The target is a nuclear transport factor 2 family protein from Nocardia, or possibly one domain of it. Its site spans helices, strands and loops, and mixes aromatic side chains with polar ones.

Target sequence: MSTAAPITADHLAARWTELWNSDPTLAGQLLTEDFELRFASPTRELTDGLRGPADISGFVAGFRRQRPQVRFVVDSGAAGQLDADGSGTFAVRWHSEASGRPEHGGIDMFEAVGGKLRRIWSVGGSAPFTQD

The binder is a nanobody, starting from this sequence: EVQLVESGGGLVQPGRSLTLSCAASGFTVDGYLMGWYRQAPGKQRELVAAILFDITAYADSVKGRFTISRDNAKNSIYLQMNSLRPEDTALYYCARLSLFVSDDDAAVWGQGTQVTVSS

A model of the two together, with the target as the first chain:
């Protein structure tokens, strides 16, 4: 039985962002073994077959090696909450930056099970959302 | 200036092969998602093949016949097209794509190279 604080949607979103921005090895503690990453893009077949932490860690490490100037910023709090066991669905808005300049924006919907991410659905556009 | 220049198209008989080349300038291909699209007269442009790092993907209509590859030293990508069919007739485009963007408006396109498969 764990006495740790409950995992929140905001915490999982922040960890997913950290995985992309700095530490792909977070995948092991963050993702379920059957985790899926689903991009709504013409090239989605490149990533639809990735499964679980090792595949994601390797993919993100490759991305970071080739595109070190890109980072991701979460622009919203999570829309949605997790239940007591850390399960639920939530969404965030994000944008990317390349060498400090905003490039793309998007929305990710997260499915969490037992405090880990099970699946992410990602839709992105060619420009960031306008700011409030 | 970012540019993509396709070459290698031509008129070929059914069952034959062609290799298309795409030379890139203004950026390094191995850091980007790259692809080949095609557009036949009266049809929408469709993705044929894509490559990112060592991962490749193909349209169902070309699987087993076409192979995409990348040569980082020449800053180029290629499309090896085997067992060509009349329905492969199209203008073939090289593209620099974005993994995260859901539409192709963010793509950088070449001018295209014509492939015609006819008896």
């Amino acid at each position: 039985m764990s006495t740790a604080a409950p995992i929140t949607a905001d915490h999982l979103a922040a960890r997913w962002t950290e995985l992309w921005n700095s530490d792909p090895t977070l995948a092991g503690q963050l993702l379920t073994e059957d985790f899926e990453l689903r991009f709504a893009s013409p090239t989605r077949e490149l990533t639809d077959g990735l499964r679980g932490p090792a595949d994601i860690s390797g993919f993100v490490a490759g991305f970071r090696r080739q595109r070190p100037q890109v980072r991701f910023v979460v622009d919203s709090g999570a829309a949605g909450q997790l239940d007591a066991d850390g399960s639920g669905t939530f969404a965030v808005r994000w944008h990317s930056e390349a060498s400090g300049r905003p490039e793309h924006g998007g929305i990710d919907m997260f499915e969490a099970v037992g405090g880990k991410l099970r699946r992410i659905w990602s839709v992105g556009g060619s420009a960031p959302f306008t700011q409030d | 200036e970012v540019q993509l220049v396709e070459s290698g198209g031509g008129l070929v008989q059914p069952g034959r092969s062609l290799t298309l080349s795409c030379a890139a300038s203004g950026f390094t291909v191995d850091g980007y998602l790259m692809g080949w699209y095609r557009q036949a007269p009266g049809k929408q442009r469709e993705l044929v093949a894509a490559i990112l790092f060592d991962i490749t993907a193909y349209a169902d209509s070309v699987k087993g016949r076409f192979t995409i590859s990348r040569d980082n030293a020449k800053n180029s990508i290629y499309l090896q097209m085997n067992s060509l069919r009349p329905e492969d007739t199209a203008l073939y485009y090289c593209a620099r794509l974005s993994l995260f963007v859901s539409d192709d408006d963010a793509a950088v396109w070449g001018q295209g190279t014509q492939v015609t498969v006819s008896s």

All structures and binding effects here are computed predictions, and none has been measured. Residues are numbered sequentially along each chain, not by an antibody scheme.

What happens when F100V and V101L are made together in the binder's CDR3?

Prediction: Binding is expected to be greatly impaired, so the starting design stays. Binder Phe100 sits against target Trp20, Phe39, Phe63 and Phe72, while Val101 meets target His104, Gly125 and Ser126. The variant cannot be placed reliably on the target. Valine is probably too small for that aromatic pocket, though either mutation could contribute.

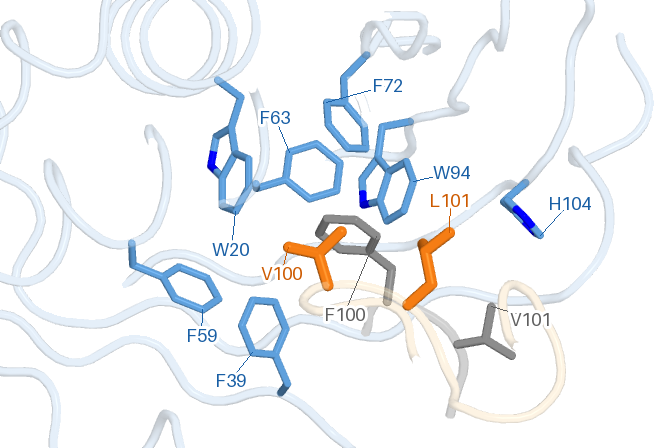
F100V and V101L, with old side chains gray, new ones orange and target residues blue, including Trp20, Phe39, Phe63 and His104. Throughout, dashed lines are the polar contacts of just the one model drawn; the text goes by what most predictions agree on, which may be fewer bonds.

What does L52F do in CDR2?

Prediction: It is predicted to impair binding and is dropped. Like the leucine, the new ring touches target Phe59, but it also reaches target Phe63, which binder Phe53 stops contacting. The neighbouring rings may compete for space.

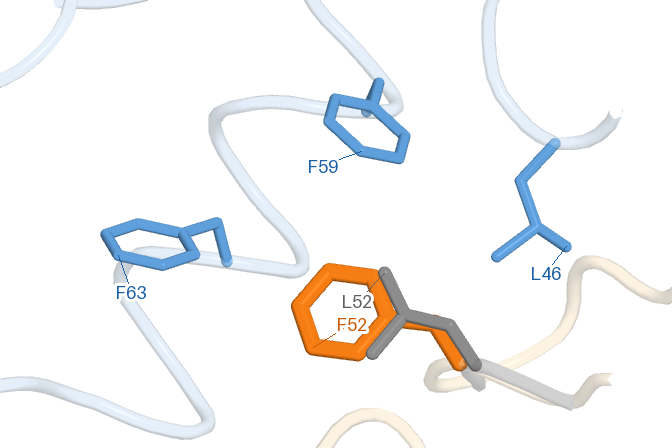
L52F with target Leu46, Phe59 and Phe63.

How does S102A in CDR3 fare?

Prediction: Predicted affinity is about the same, and serine stays. Alanine loses the hydroxyl's hydrogen bonds to the backbone of target Ala40 and Gly124, and binder Ala50 leaves target Thr43. The main-chain bond to Gly124 survives, which may be why the hydroxyl seems dispensable.

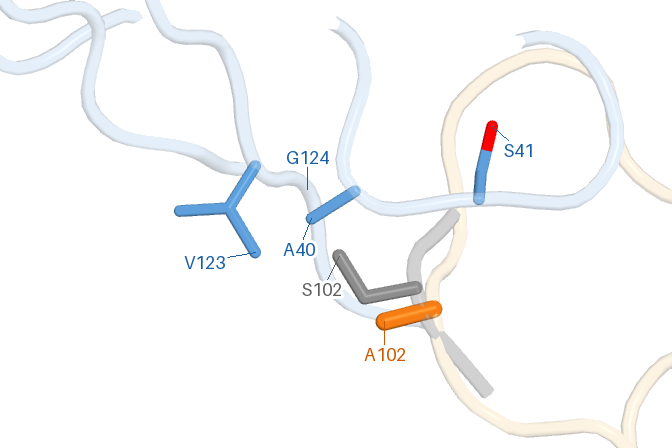
S102A with target Ala40, Ser41, Val123 and Gly124.

What about D30S in CDR1?

Prediction: Binding is predicted to change little, so the mutation is not adopted. Binder Asp30 only grazes target Gln66, whereas serine hydrogen-bonds to it. Such a bond may merely replace one to water.

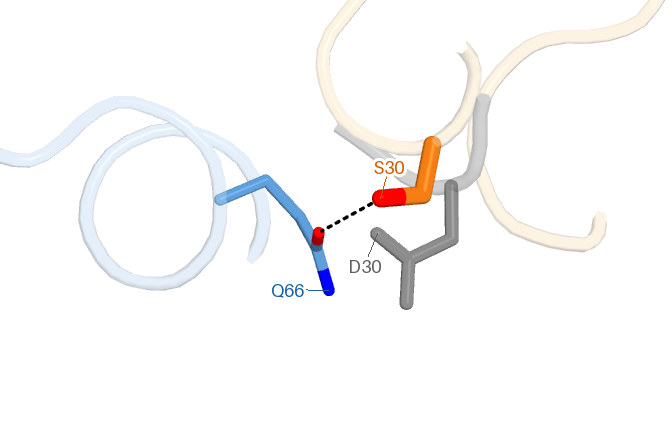
D30S with target Gln66.

What comes of pairing G31S in CDR1 with F53L in CDR2?

Prediction: The variant is level with the starting design in predicted affinity and is set aside. Either residue at binder position 31 only brushes target Gln66 and Arg67. Leu53 keeps the phenylalanine's contacts with target Gly62 and Gln66 but loses Phe59 and Phe63, and binder Ala50 parts from target Thr43. A new backbone hydrogen bond from binder Asp30 to target Gln66 may compensate.

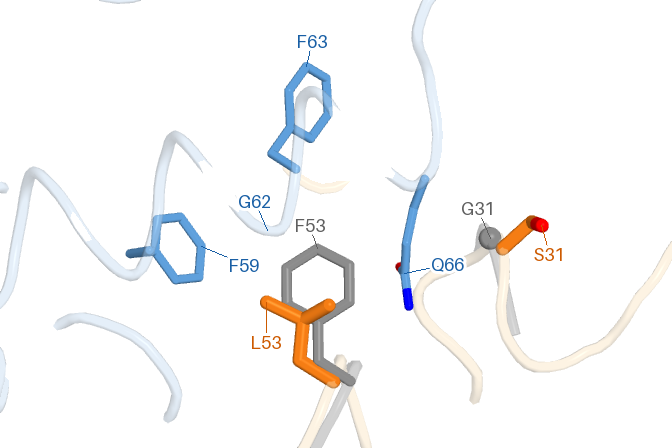
F53L and G31S with target Phe59, Gly62, Phe63 and Gln66.

How does the design respond to L33V in CDR1?

Prediction: Predicted affinity is higher, making this the best design so far. Both leucine and valine rest on target Thr43 and Leu46, so the contacts do not explain the gain. Perhaps the shorter side chain fits with less strain.

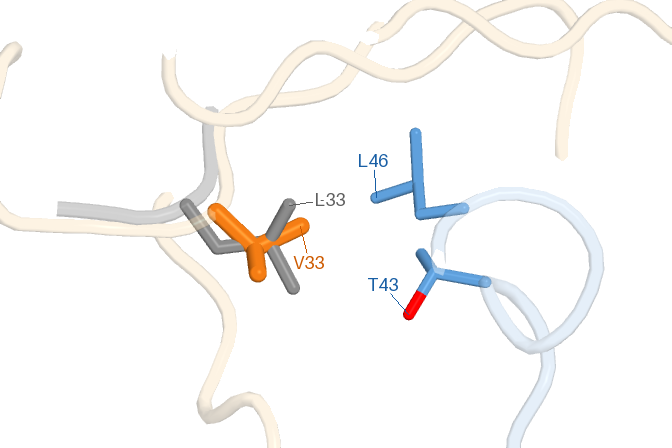
L33V with target Thr43 and Leu46.

With Val33 in place, what do L52Y and F53H do in CDR2?

Prediction: Together they are predicted to impair binding, and neither is kept. Tyr52 retains the leucine's contact with target Phe59, but His53 touches only target Gly62, giving up Phe59, Phe63 and Gln66. More polar rings may suit this largely hydrophobic helix face poorly.

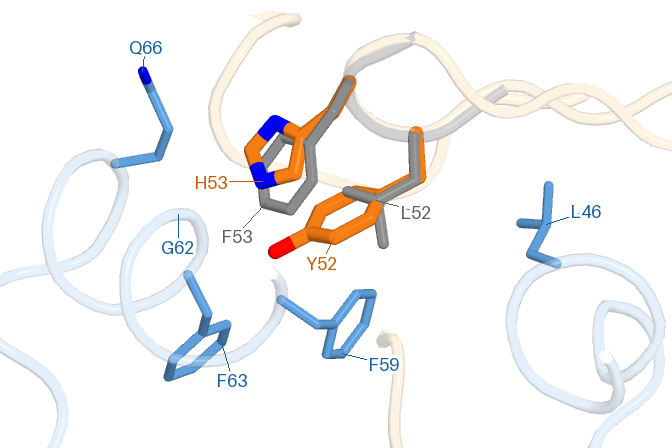
L52Y and F53H with target Phe59, Gly62, Phe63 and Gln66.

What if CDR3 carries F100E and S102I?

Prediction: Predicted affinity is lower, and the pair is discarded. Glu100 keeps contact with target Phe39 and Trp94 and hydrogen-bonds to target His104, but loses Trp20, Phe63 and Phe72. Ile102 still touches target Ala40, without serine's side-chain hydrogen bonds. Elsewhere, binder Asp103 gains a hydrogen bond to target Ser126, and the salt bridge from binder Lys63 to target Glu45 breaks. Burying a charge among aromatic rings is a likely cost, though this variant does not isolate it.

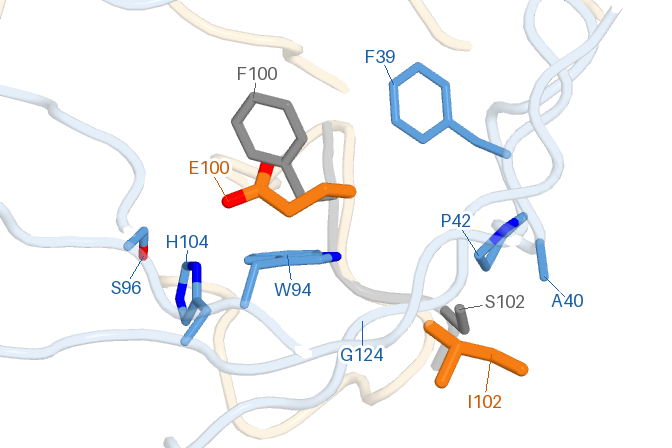
F100E and S102I with target Phe39, Ala40, Trp94, His104 and Gly124.

What is the effect of I55L in CDR2?

Prediction: This mutation is predicted to improve binding and joins Val33 in the best design so far. Leucine lies against target Leu46 and Phe59 just as isoleucine does, and binder Lys63 loses its salt bridge, so the contacts offer no clear reason. Moving the branch point may give a snugger fit.

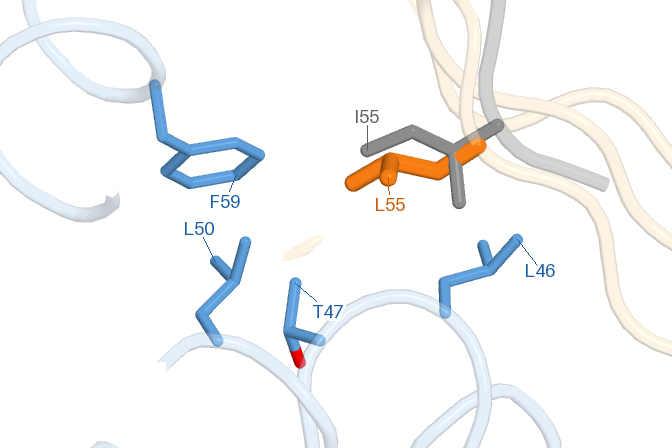
I55L with target Leu46, Thr47, Leu50 and Phe59.

What follows from D30G in CDR1?

Prediction: Predicted affinity holds steady, and aspartate stays. In the best design so far, binder Asp30 touches target Gln66 and hydrogen-bonds to it. Glycine hardly reaches it, suggesting that this interaction is worth little.

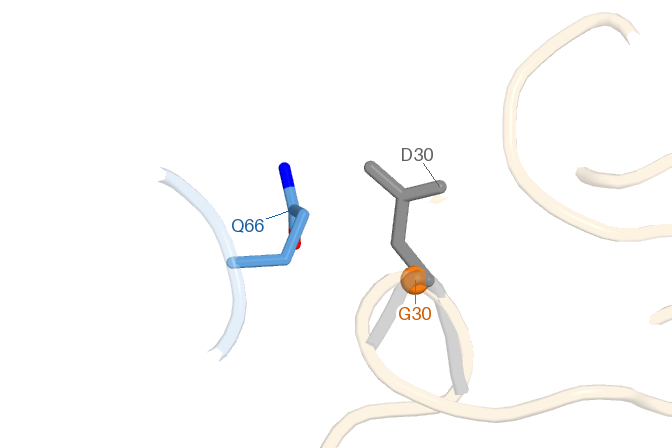
D30G with target Gln66.

And G31S alone, next door in CDR1?

Prediction: No real change in binding is predicted, so glycine remains. A backbone hydrogen bond from binder Gly31 to target Arg67 gives way to one from serine to the backbone of target Gln66, while binder Asp30 loses its hold on Gln66. The exchange appears roughly even.

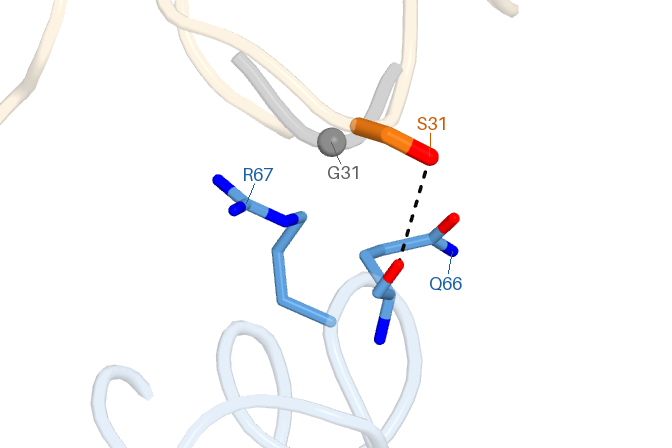
G31S with target Gln66 and Arg67.

How do D30S in CDR1 and D105S in CDR3 fare together?

Prediction: The pair is predicted to improve binding, and both are carried forward. Ser30 preserves the hydrogen bond to target Gln66, and Ser105 forms one to target Ser126, which Asp105 only skims. The bridge from binder Lys63 to target Glu45 also returns. The earlier neutral result for D30S points toward D105S, but it comes from a different background, so the credit is uncertain.

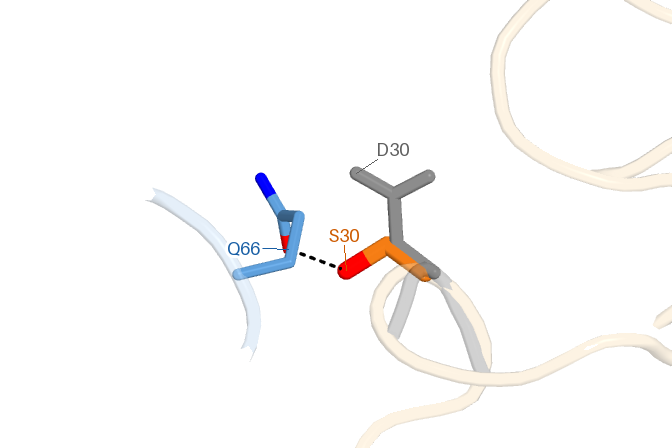
D30S with target Gln66.

What happens with F53L in CDR2 plus V101A in CDR3?

Prediction: Predicted affinity is essentially unchanged, and neither is adopted. Leu53 meets the same target residues as phenylalanine, while Ala101 largely gives up valine's packing against target His104, Gly125 and Ser126. Other contacts shift: binder Phe100 trades target Trp94 for His104, binder Ser98 hydrogen-bonds to that histidine, and the salt bridge goes. Gains and losses may cancel.

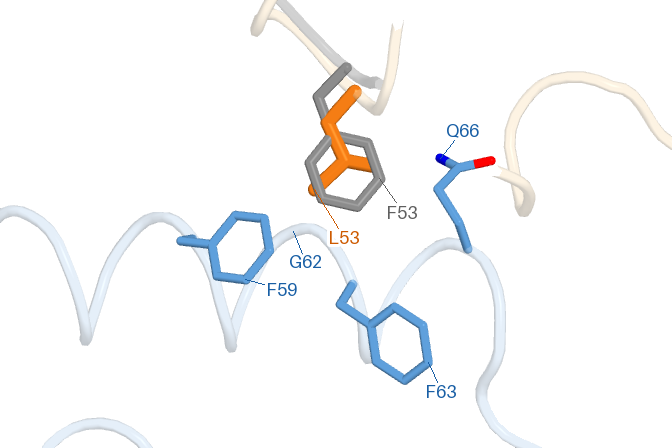
F53L with target Phe59, Gly62, Phe63 and Gln66.

What about I51F in CDR2 with L97D in CDR3?

Prediction: This variant has lower predicted affinity and is dropped. Before and after, binder position 51 scarcely meets target Leu46, and position 97 stays at the fringe of target Thr43. Binder Leu47 loses target Pro42, while binder Leu55 gains target Leu50. These contacts explain little; the added bulk or charge may disturb the nanobody's own packing.

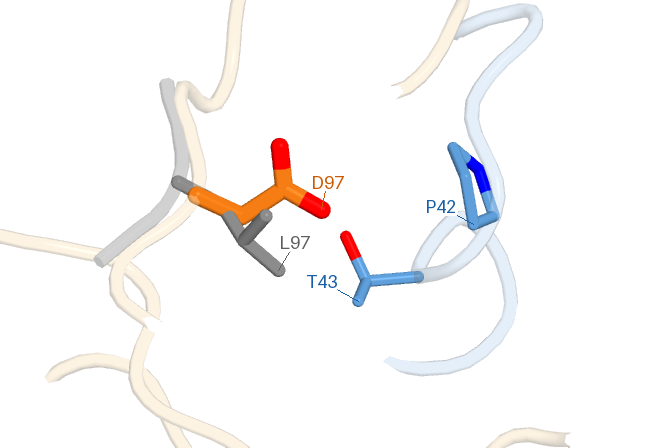
L97D with target Pro42 and Thr43.

What does S102A do in CDR3 of the best design so far?

Prediction: Binding is again predicted to stay about the same, and serine is retained. The side-chain bonds to target Ala40 and Gly124 disappear while the main-chain bond to Gly124 persists. Binder Ser98 gains a hydrogen bond to target His104, and binder Lys63 loses its salt bridge.

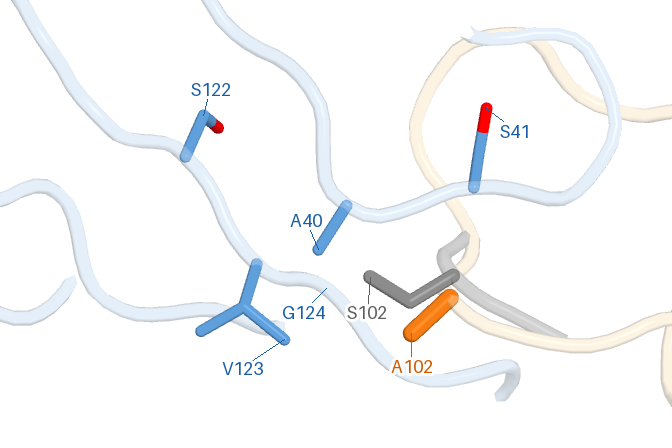
S102A with target Ala40, Ser41, Ser122 and Gly124.

How do A50Y and L55Y fare in CDR2?

Prediction: They are predicted to impair binding and are not kept. Tyr50 touches target Thr43 and Leu46 as alanine does, while Tyr55 keeps target Phe59 but exchanges Leu46 for Leu50. Binder Leu47 and Ala57 lose target Thr43 and Leu46 respectively, suggesting that the added bulk pushes the surfaces apart.

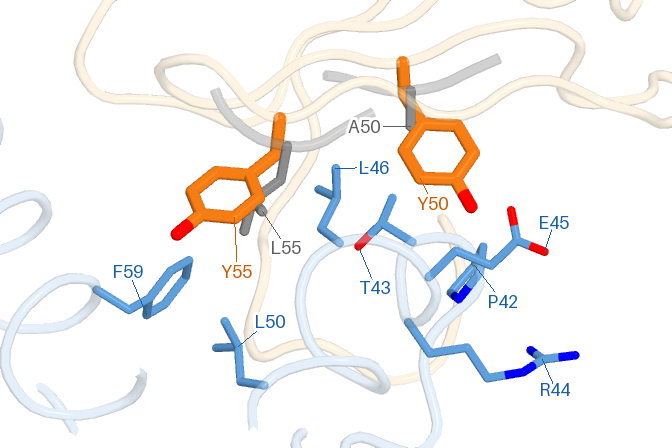
A50Y and L55Y with target Thr43, Leu46, Leu50 and Phe59.

The best design overall carries D30S, L33V, I55L and D105S. Its interface is confidently modelled, and its predicted affinity is far higher than at the start.

Final sequence: EVQLVESGGGLVQPGRSLTLSCAASGFTVSGYVMGWYRQAPGKQRELVAAILFDLTAYADSVKGRFTISRDNAKNSIYLQMNSLRPEDTALYYCARLSLFVSDDSAAVWGQGTQVTVSS

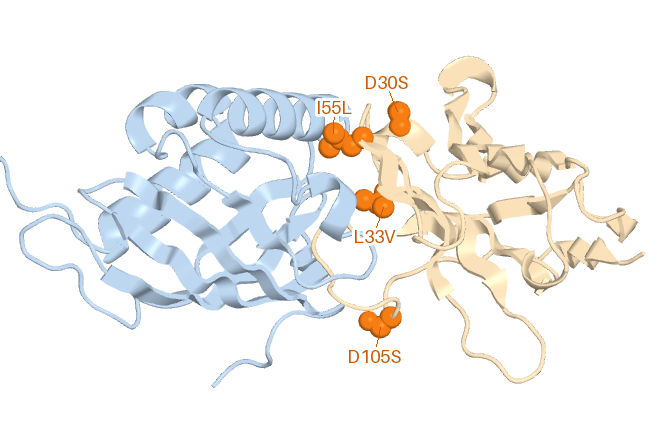
The final complex, with the target pale blue, the binder pale orange and the side chains that differ from the start as orange spheres.

What does this target want from a binder?

The predictions favor a hydrophobic CDR3 anchor: Phe100 among target Trp20, Phe39, Phe63, Phe72 and Trp94, with binder Leu99 alongside and main-chain hydrogen bonds from positions 100 and 102 to target Gly124. Against target Thr43, Leu46 and Phe59, they favor modest aliphatic side chains, namely binder Val33, Ala50, Leu52 and Leu55. Binder position 53 accepts phenylalanine or, in the pairs tried, leucine. Serines at 30 and 105 are favored together, bonding to target Gln66 and Ser126, while positions 31, 101 and 102 tolerate the small replacements tried.

The predictions disfavor aromatic rings at binder position 52. On the less certain evidence of paired mutations, they also argue against a small or charged residue at 100, histidine at 53, tyrosines at 50 and 55, and Phe51 with Asp97.